A lone histidine, in a loop just past the end of a helix, marks this site on 7,8-dihydroneopterin aldolase, an enzyme of folate synthesis. The binder is a nanobody. All structures and binding outcomes here are computed predictions, not measurements.

Target sequence: MDLVLIESLGVDTVIGVYDWERTITQRLVLDLELATDIRPAAASDDIAQTLDYAAISQRIAGFATEHAFALVETFAERLATTLREEFGIAWLRLTVRKPGAVAAAAAVGVTIVRGTRPEAT

Starting nanobody: EVQLVESGGGLVQPGGSLRLSCAASGFTLSKYLSSWVRQAPGKGLEWIGRIGPDGYKNYNPSLKSLVTISRDNSKNTLYLQMNSLRAEDTATYYCATLLQVGLFEAEIYWGQGTTVTVSS

A model of the two together, with the target as the first chain:
Amino acid sequence: MDLVLIESLGVDTVIGVYDWERTITQRLVLDLELATDIRPAAASDDIAQTLDYAAISQRIAGFATEHAFALVETFAERLATTLREEFGIAWLRLTVRKPGAVAAAAAVGVTIVRGTRPEAT
Amino acid sequence: EVQLVESGGGLVQPGGSLRLSCAASGFTLSKYLSSWVRQAPGKGLEWIGRIGPDGYKNYNPSLKSLVTISRDNSKNTLYLQMNSLRAEDTATYYCATLLQVGLFEAEIYWGQGTTVTVSS
């Protein structure tokens, strides 16, 4: 099962339940695993035959400026839906981390899995 | 050039109503998340509410019954309607918009503020 990876992508958003969080930006750190068959792109050496991870990364940054969610759970769920619909992604794993939310922890966050993972015959 | 300019502030009697405007230039207001925030004299910032690109609105629960945010896309202008005003609503009112400033960076841009004084 082939995956395109985006690791440790930082994006700025407004997120949190507290008033002070709603007046500042906070950086979320994202990891993505995106299911795709990489063989057509590898055979042709053609970027048009694979998931455009640069376009996906830029879309995530745009999404982060379009919303101000209270919860990282909501951010993760809505982003996963947006990416699957706009890029035709059958399956993804998304981890969203909020650094600094708990002083003793490097970050807190969620991991979600959405879609049906394609299987080789 | 990105600018946000608030207007419509002034002196109003208790129980009165006031509509504040925020004219945006240099960008399309409806593409971004926008907020109203206020600061009473000697106090910290208090978030009032926000409106997203899809028109979704969210308000500070303590102010929800008193305020309404709207946007007129043809005028590139954000509005704050305030009703049943009280002395404690005396503050400088700011609009703010979350804008991308780089491929993966965003900043909140603020207007200069408009002052509302609620007094007999």

Residues are numbered sequentially along each chain, not by an antibody scheme. Every substitution is in the nanobody, and each mutant is built on and compared with the baseline, the best design so far.

## Glu105Thr

What happens when threonine replaces this CDR3 glutamate?

Predicted affinity is about the same, so the baseline stays. Glu105 forms a salt bridge with target Arg27, whereas threonine only grazes that residue and neighbouring Asp12. The bridge seems dispensable, though a new backbone hydrogen bond between binder Leu33 and target Thr65 may compensate.

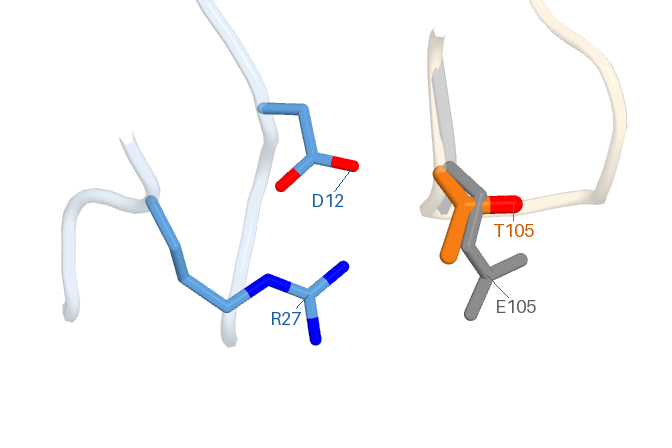
Glu105Thr, with the old side chain in gray, the new one in orange and target Asp12 and Arg27 in blue. Throughout, dashed lines are the polar contacts of just the one model drawn; the text follows the consensus of the predictions, so the two can differ.

## Pro53Gln and Phe104Trp

How do larger side chains in CDR2 and CDR3 fare together?

Computed binding goes down sharply, and neither is kept. In the baseline, Pro53 rests on target Glu66, and Phe104 on target Leu9, Ser57, Gln58 and Ala61. The mutant cannot be placed reliably, and neither substitution can be blamed alone.

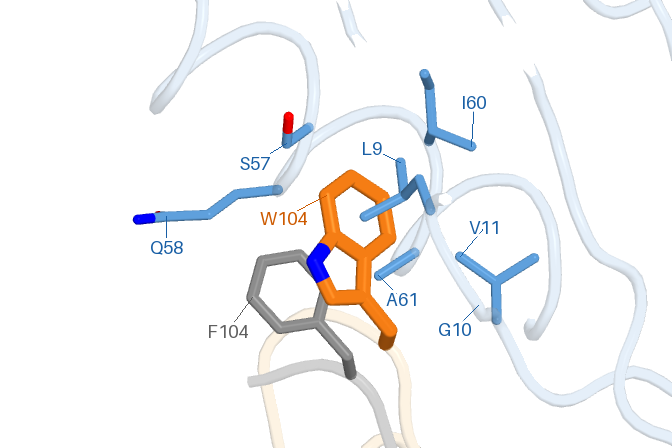
Phe104Trp laid onto the baseline pose, near target Leu9, Ser57, Gln58 and Ala61.

## Gln100Tyr

What does an aromatic ring do at this CDR3 position?

The predicted effect is strongly negative, and the baseline stands. Gln100 lies against Thr65 on the target helix. Tyrosine may be too bulky there, but no dependable pose exists to confirm it.

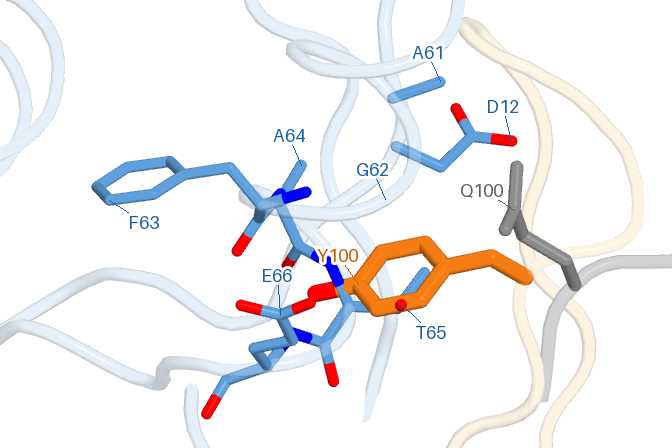
Gln100Tyr laid onto the baseline pose, beside target Ala61, Gly62 and Thr65.

## Gln100Val

How does a small hydrophobic residue compare here?

Predicted affinity is far lower, so glutamine remains. No trustworthy pose shows what becomes of the contact with target Thr65. Bulk cannot explain this loss; valine's short reach, or its branching next to the backbone, might.

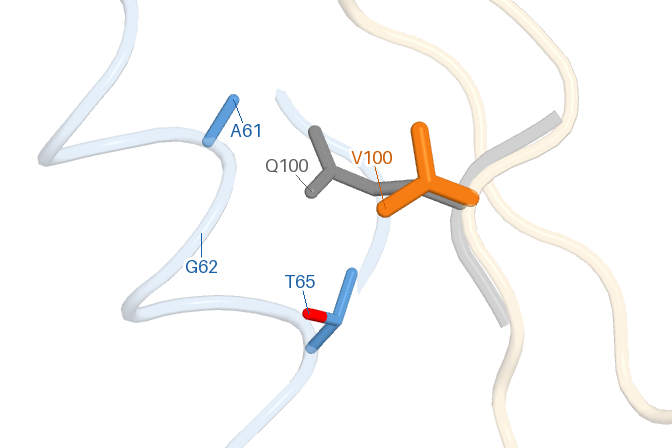
Gln100Val with target Ala61, Gly62 and Thr65.

## Leu103Val

What comes of shortening this CDR3 leucine?

Computed binding holds roughly steady, and the baseline is retained. Leucine skims target Gln58 and Ala61, while valine settles against Gln58 without evident benefit.

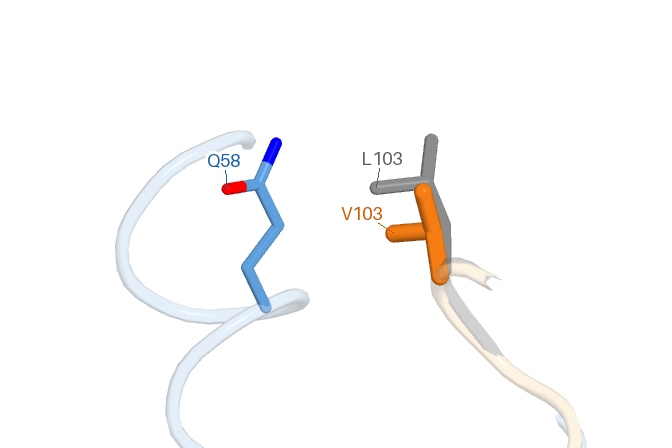
Leu103Val beside target Gln58.

## Phe104Gln

What if an amide replaces the CDR3 phenyl ring?

Predicted affinity is lower, so phenylalanine stays. Glutamine keeps the contact with target Leu9 and the backbone hydrogen bond to target Arg27, but loses Ser57, Gln58 and Ala61 on the helix. Binder Gln100 also shifts from target Thr65 to Ala61. The flat, nonpolar ring probably fills the space between strand and helix better than a flexible polar chain.

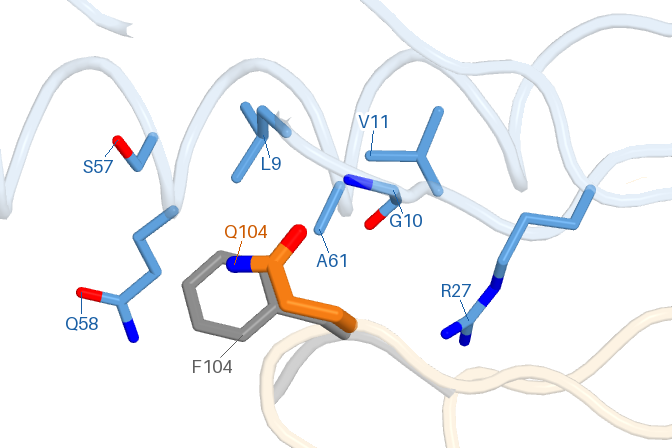
Phe104Gln among target Leu9, Arg27, Ser57, Gln58 and Ala61.

## Pro53Ser

How does serine compare with proline in CDR2?

Computed binding goes up, and this mutant becomes the baseline. Serine keeps proline's contact with target Glu66 and adds a hydrogen bond between their backbones. In CDR1, Tyr32 now meets target Thr65, while Leu33 reaches target Val14 and bonds to the Thr65 backbone. Unlike proline, serine has a backbone NH and no constraining ring, which may let the loops settle closer.

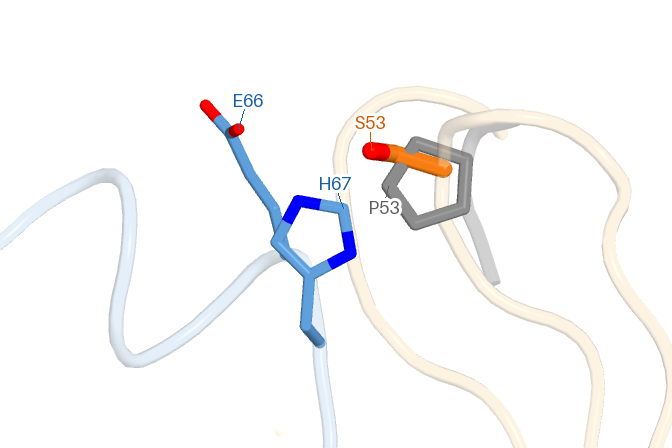
Pro53Ser beside target Glu66 and His67.

## Leu33Ala and Glu105Arg

What follows from trimming a CDR1 side chain while reversing a CDR3 charge?

The predicted effect is positive, and both substitutions enter the baseline. Ala33 gives up target Val14 and Ala68 but retains the contact with His67 and the backbone bond to Thr65. Glu105 has little contact in the preceding baseline, whereas Arg105 forms a salt bridge with target Asp12 and lies against target Arg27 despite their like charges. Binder Ala106 also gains packing against Asp12. The pair alone does not reveal which substitution helps.

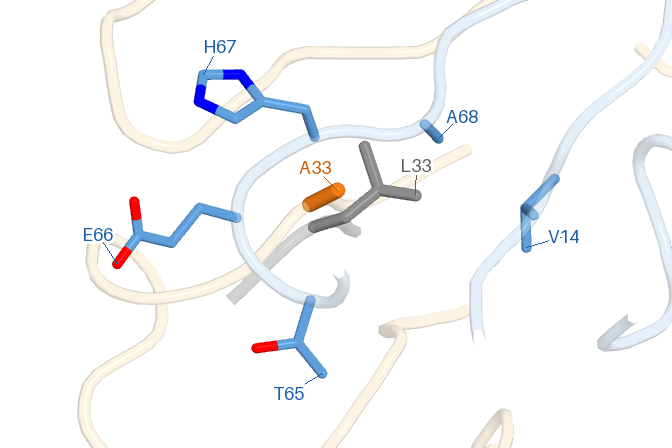
Leu33Ala with target Val14, Thr65, His67 and Ala68.

## Leu98Val

What does removing one carbon do at this CDR3 position?

Computed binding goes down, and leucine is kept. Leu98 spans target Thr13, Val14 and Thr65, while valine misses Thr13. The shorter chain probably fills this space less completely.

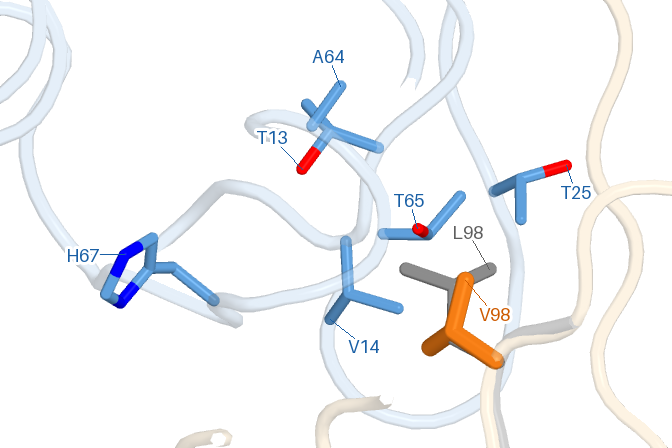
Leu98Val among target Thr13, Val14 and Thr65.

## Leu98Asn and Phe104His

How do polar residues fare in place of these CDR3 hydrophobes?

Predicted affinity is much lower, and the pair is dropped. Leu98 and Phe104 each link the target's strand to its helix, but the mutant has no reliable pose. Burying polar groups may be costly, though their separate effects are unknown.

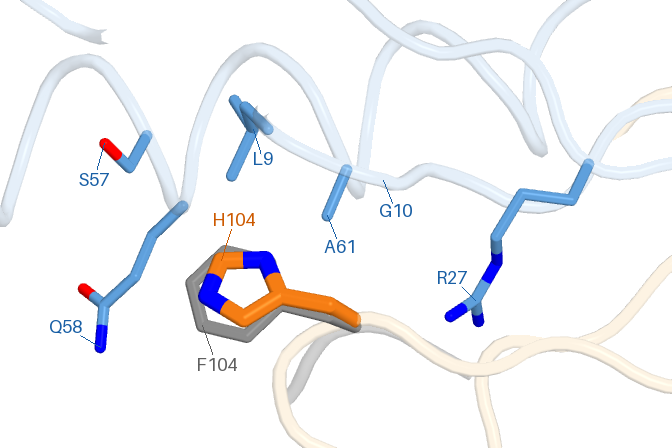
Phe104His with target Leu9, Ser57, Gln58 and Ala61.

## Gln100Leu

What happens when leucine replaces this CDR3 glutamine?

The predicted effect is about neutral, leaving the baseline unchanged. Gln100 by now only brushes target Ala61, Gly62 and Thr65, while leucine packs against Ala61 and Thr65. Its glutamine-like size and shape may explain why it is tolerated, although tyrosine and valine are judged against an earlier baseline.

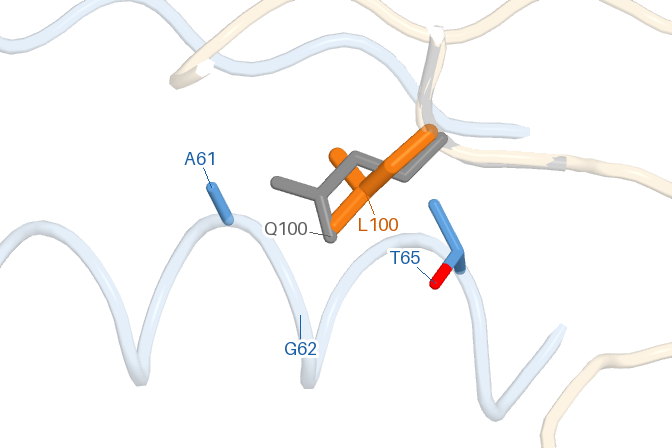
Gln100Leu beside target Ala61, Gly62 and Thr65.

## Gly52Asp

What does adding an acidic side chain do in CDR2?

Predicted affinity is higher, making this the new baseline. Glycine scarcely reaches target Glu66. Aspartate lies against target His67, the site's histidine, and hydrogen-bonds to both it and the backbone of target Ala68. A short carboxylate with two accepting oxygens appears well matched to this loop.

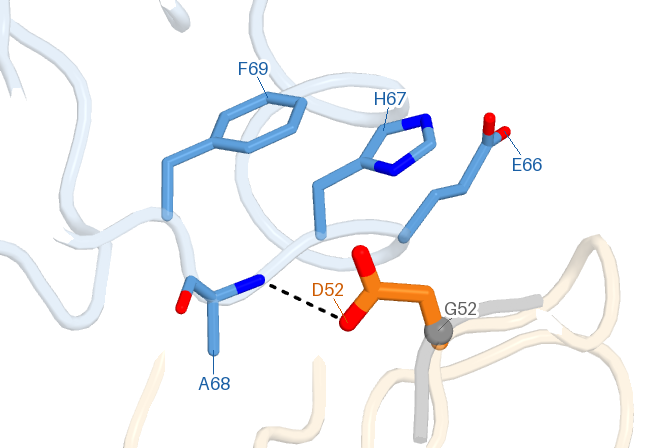
Gly52Asp with target Glu66, His67 and Ala68.

## Leu98Tyr and Leu99Ile

What results from changing these adjacent CDR3 leucines?

The predicted effect is negative, so both leucines remain. Tyr98 keeps target Val14 and gains Ala68, but loses Thr13 and Thr65. Position 99 hardly meets the target either way. Binder Ala106 and Ile108 also lose packing on target Asp12 and Val14, respectively. The ring may displace CDR3, but isoleucine could contribute too.

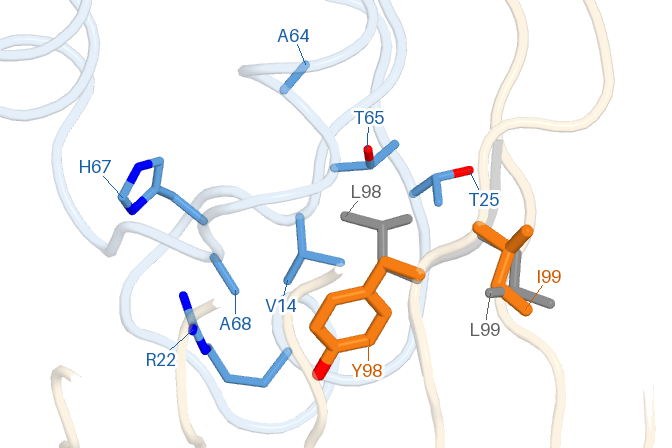
Leu98Tyr and Leu99Ile near target Val14, Thr65 and Ala68.

## Asp52His

How does histidine compare with the CDR2 aspartate?

Computed binding goes down steeply, and aspartate stays. Asp52 bonds to target His67 and Ala68, and a larger ring plausibly cannot do the same. The mutant's placement is too uncertain to tell.

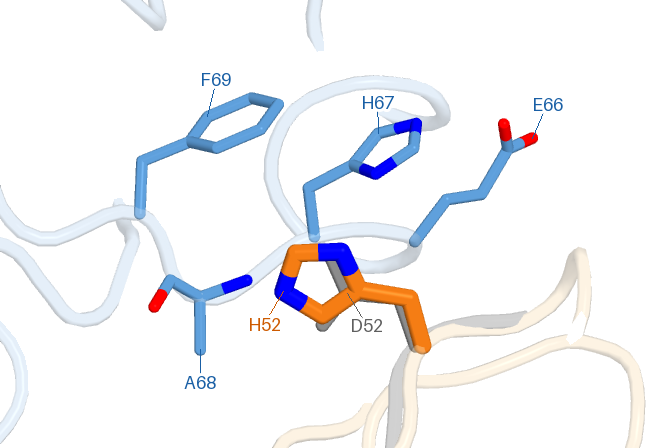
Asp52His laid onto the baseline pose, beside target His67 and Ala68.

## Arg105Lys

What if lysine carries this CDR3 positive charge?

Predicted affinity is essentially unchanged, and arginine is retained. Lysine loses the salt bridge to target Asp12 and the packing against target Arg27, suggesting that together they add little.

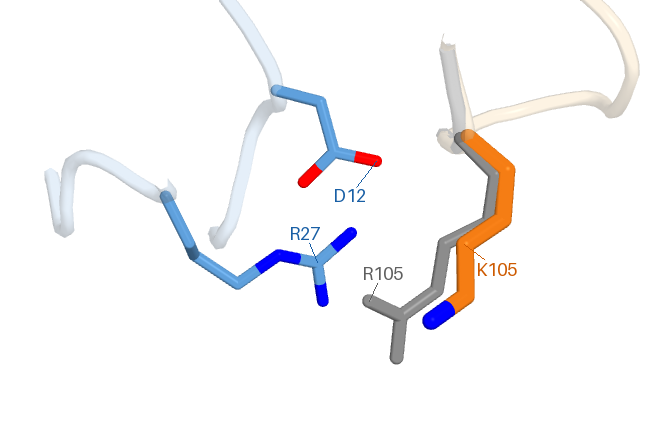
Arg105Lys with target Asp12 and Arg27.

## Arg105Gly

What happens with no side chain here?

Computed binding stays about level, and the baseline holds. Glycine loses arginine's interactions and merely grazes target Asp12, while binder Phe104 loses target Ala61. This tolerance hints that Leu33Ala drives the earlier paired gain, though it is never tested alone.

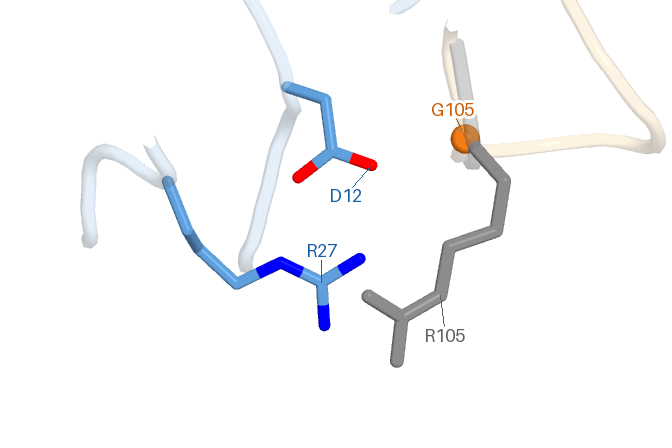
Arg105Gly with target Asp12 and Arg27.

## Arg50Lys

How does exchanging basic residues play out in CDR2?

The predicted effect is roughly neutral, so Arg50 remains. Lysine still touches target Ala68 but loses the hydrogen bond to its backbone. It also avoids a close approach to the target's positively charged Arg22, so loss and relief may cancel.

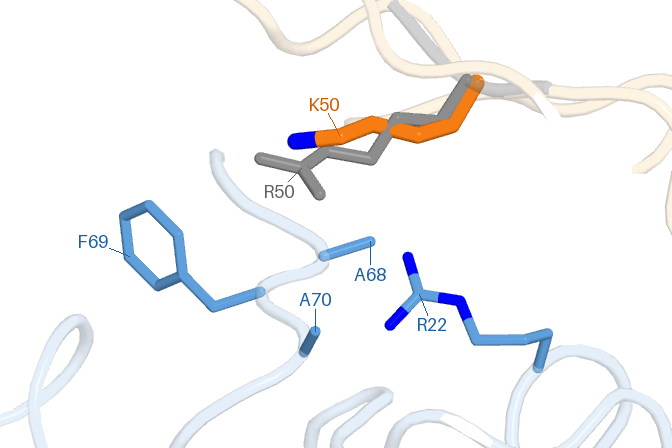
Arg50Lys near target Arg22 and Ala68.

## Asp52Ser

What does a hydroxyl do in place of this CDR2 carboxylate?

Predicted affinity is lower, and aspartate is kept. Serine preserves the packing and hydrogen bond with target His67 but not the bond to the Ala68 backbone. Binder Ser53 also loses a hydrogen bond to the backbone of target Glu66. Engaging the histidine alone seems insufficient to match aspartate.

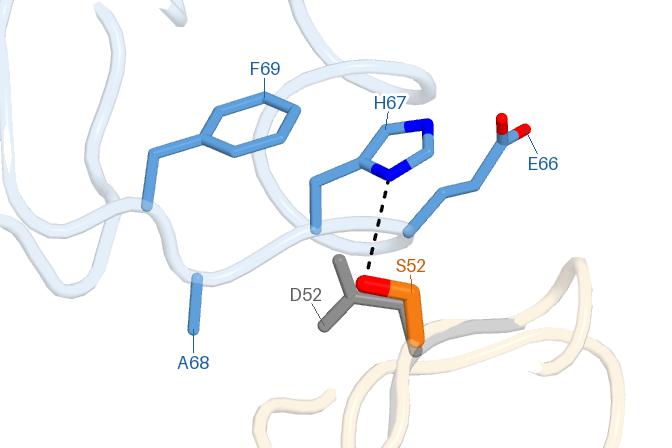
Asp52Ser with target Glu66, His67 and Ala68.

## What the target favors

The best design carries Leu33Ala, Gly52Asp, Pro53Ser and Glu105Arg. Its predicted affinity is far higher than the starting nanobody's, and its interface is modelled with confidence.

Final nanobody: EVQLVESGGGLVQPGGSLRLSCAASGFTLSKYASSWVRQAPGKGLEWIGRIDSDGYKNYNPSLKSLVTISRDNSKNTLYLQMNSLRAEDTATYYCATLLQVGLFRAEIYWGQGTTVTVSS

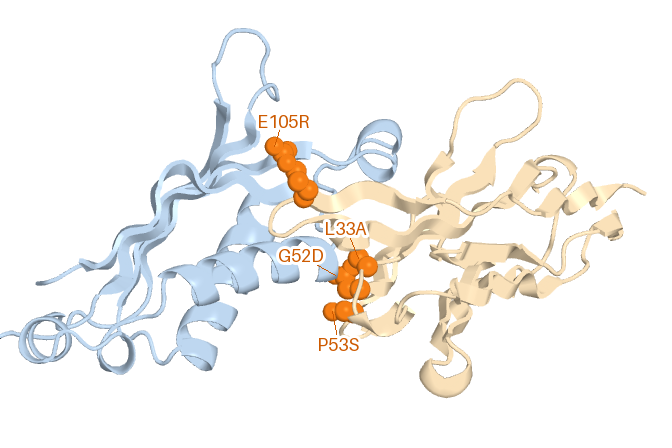
The whole final complex, with the target pale blue, the binder pale orange and side chains that differ from the start as orange spheres.

The predictions favor a binder that hydrogen-bonds along the target from Thr65 to Ala68. Aspartate at binder position 52 engages both His67 and the adjoining backbone, serine at 53 bonds to target Glu66, and alanine suffices at 33.

In CDR3, they favor fitted hydrophobic side chains: leucine at 98 against target Thr13, Val14 and Thr65, and phenylalanine at 104 between target Leu9 and the helix. Binder Val37, Leu45, Trp47, Ile108 and Trp110 cover the target stretch from Arg22 to Thr25, and binder Asp54 pairs with target Arg78, but no mutant tests these contacts.

Binder position 105 is permissive, and 50 and 103 accept conservative substitutions. The predictions weigh against proline at 53, glycine, serine or histidine at 52, tyrosine or valine at 100, shortening Leu98, and trading the Phe104 ring for a polar chain.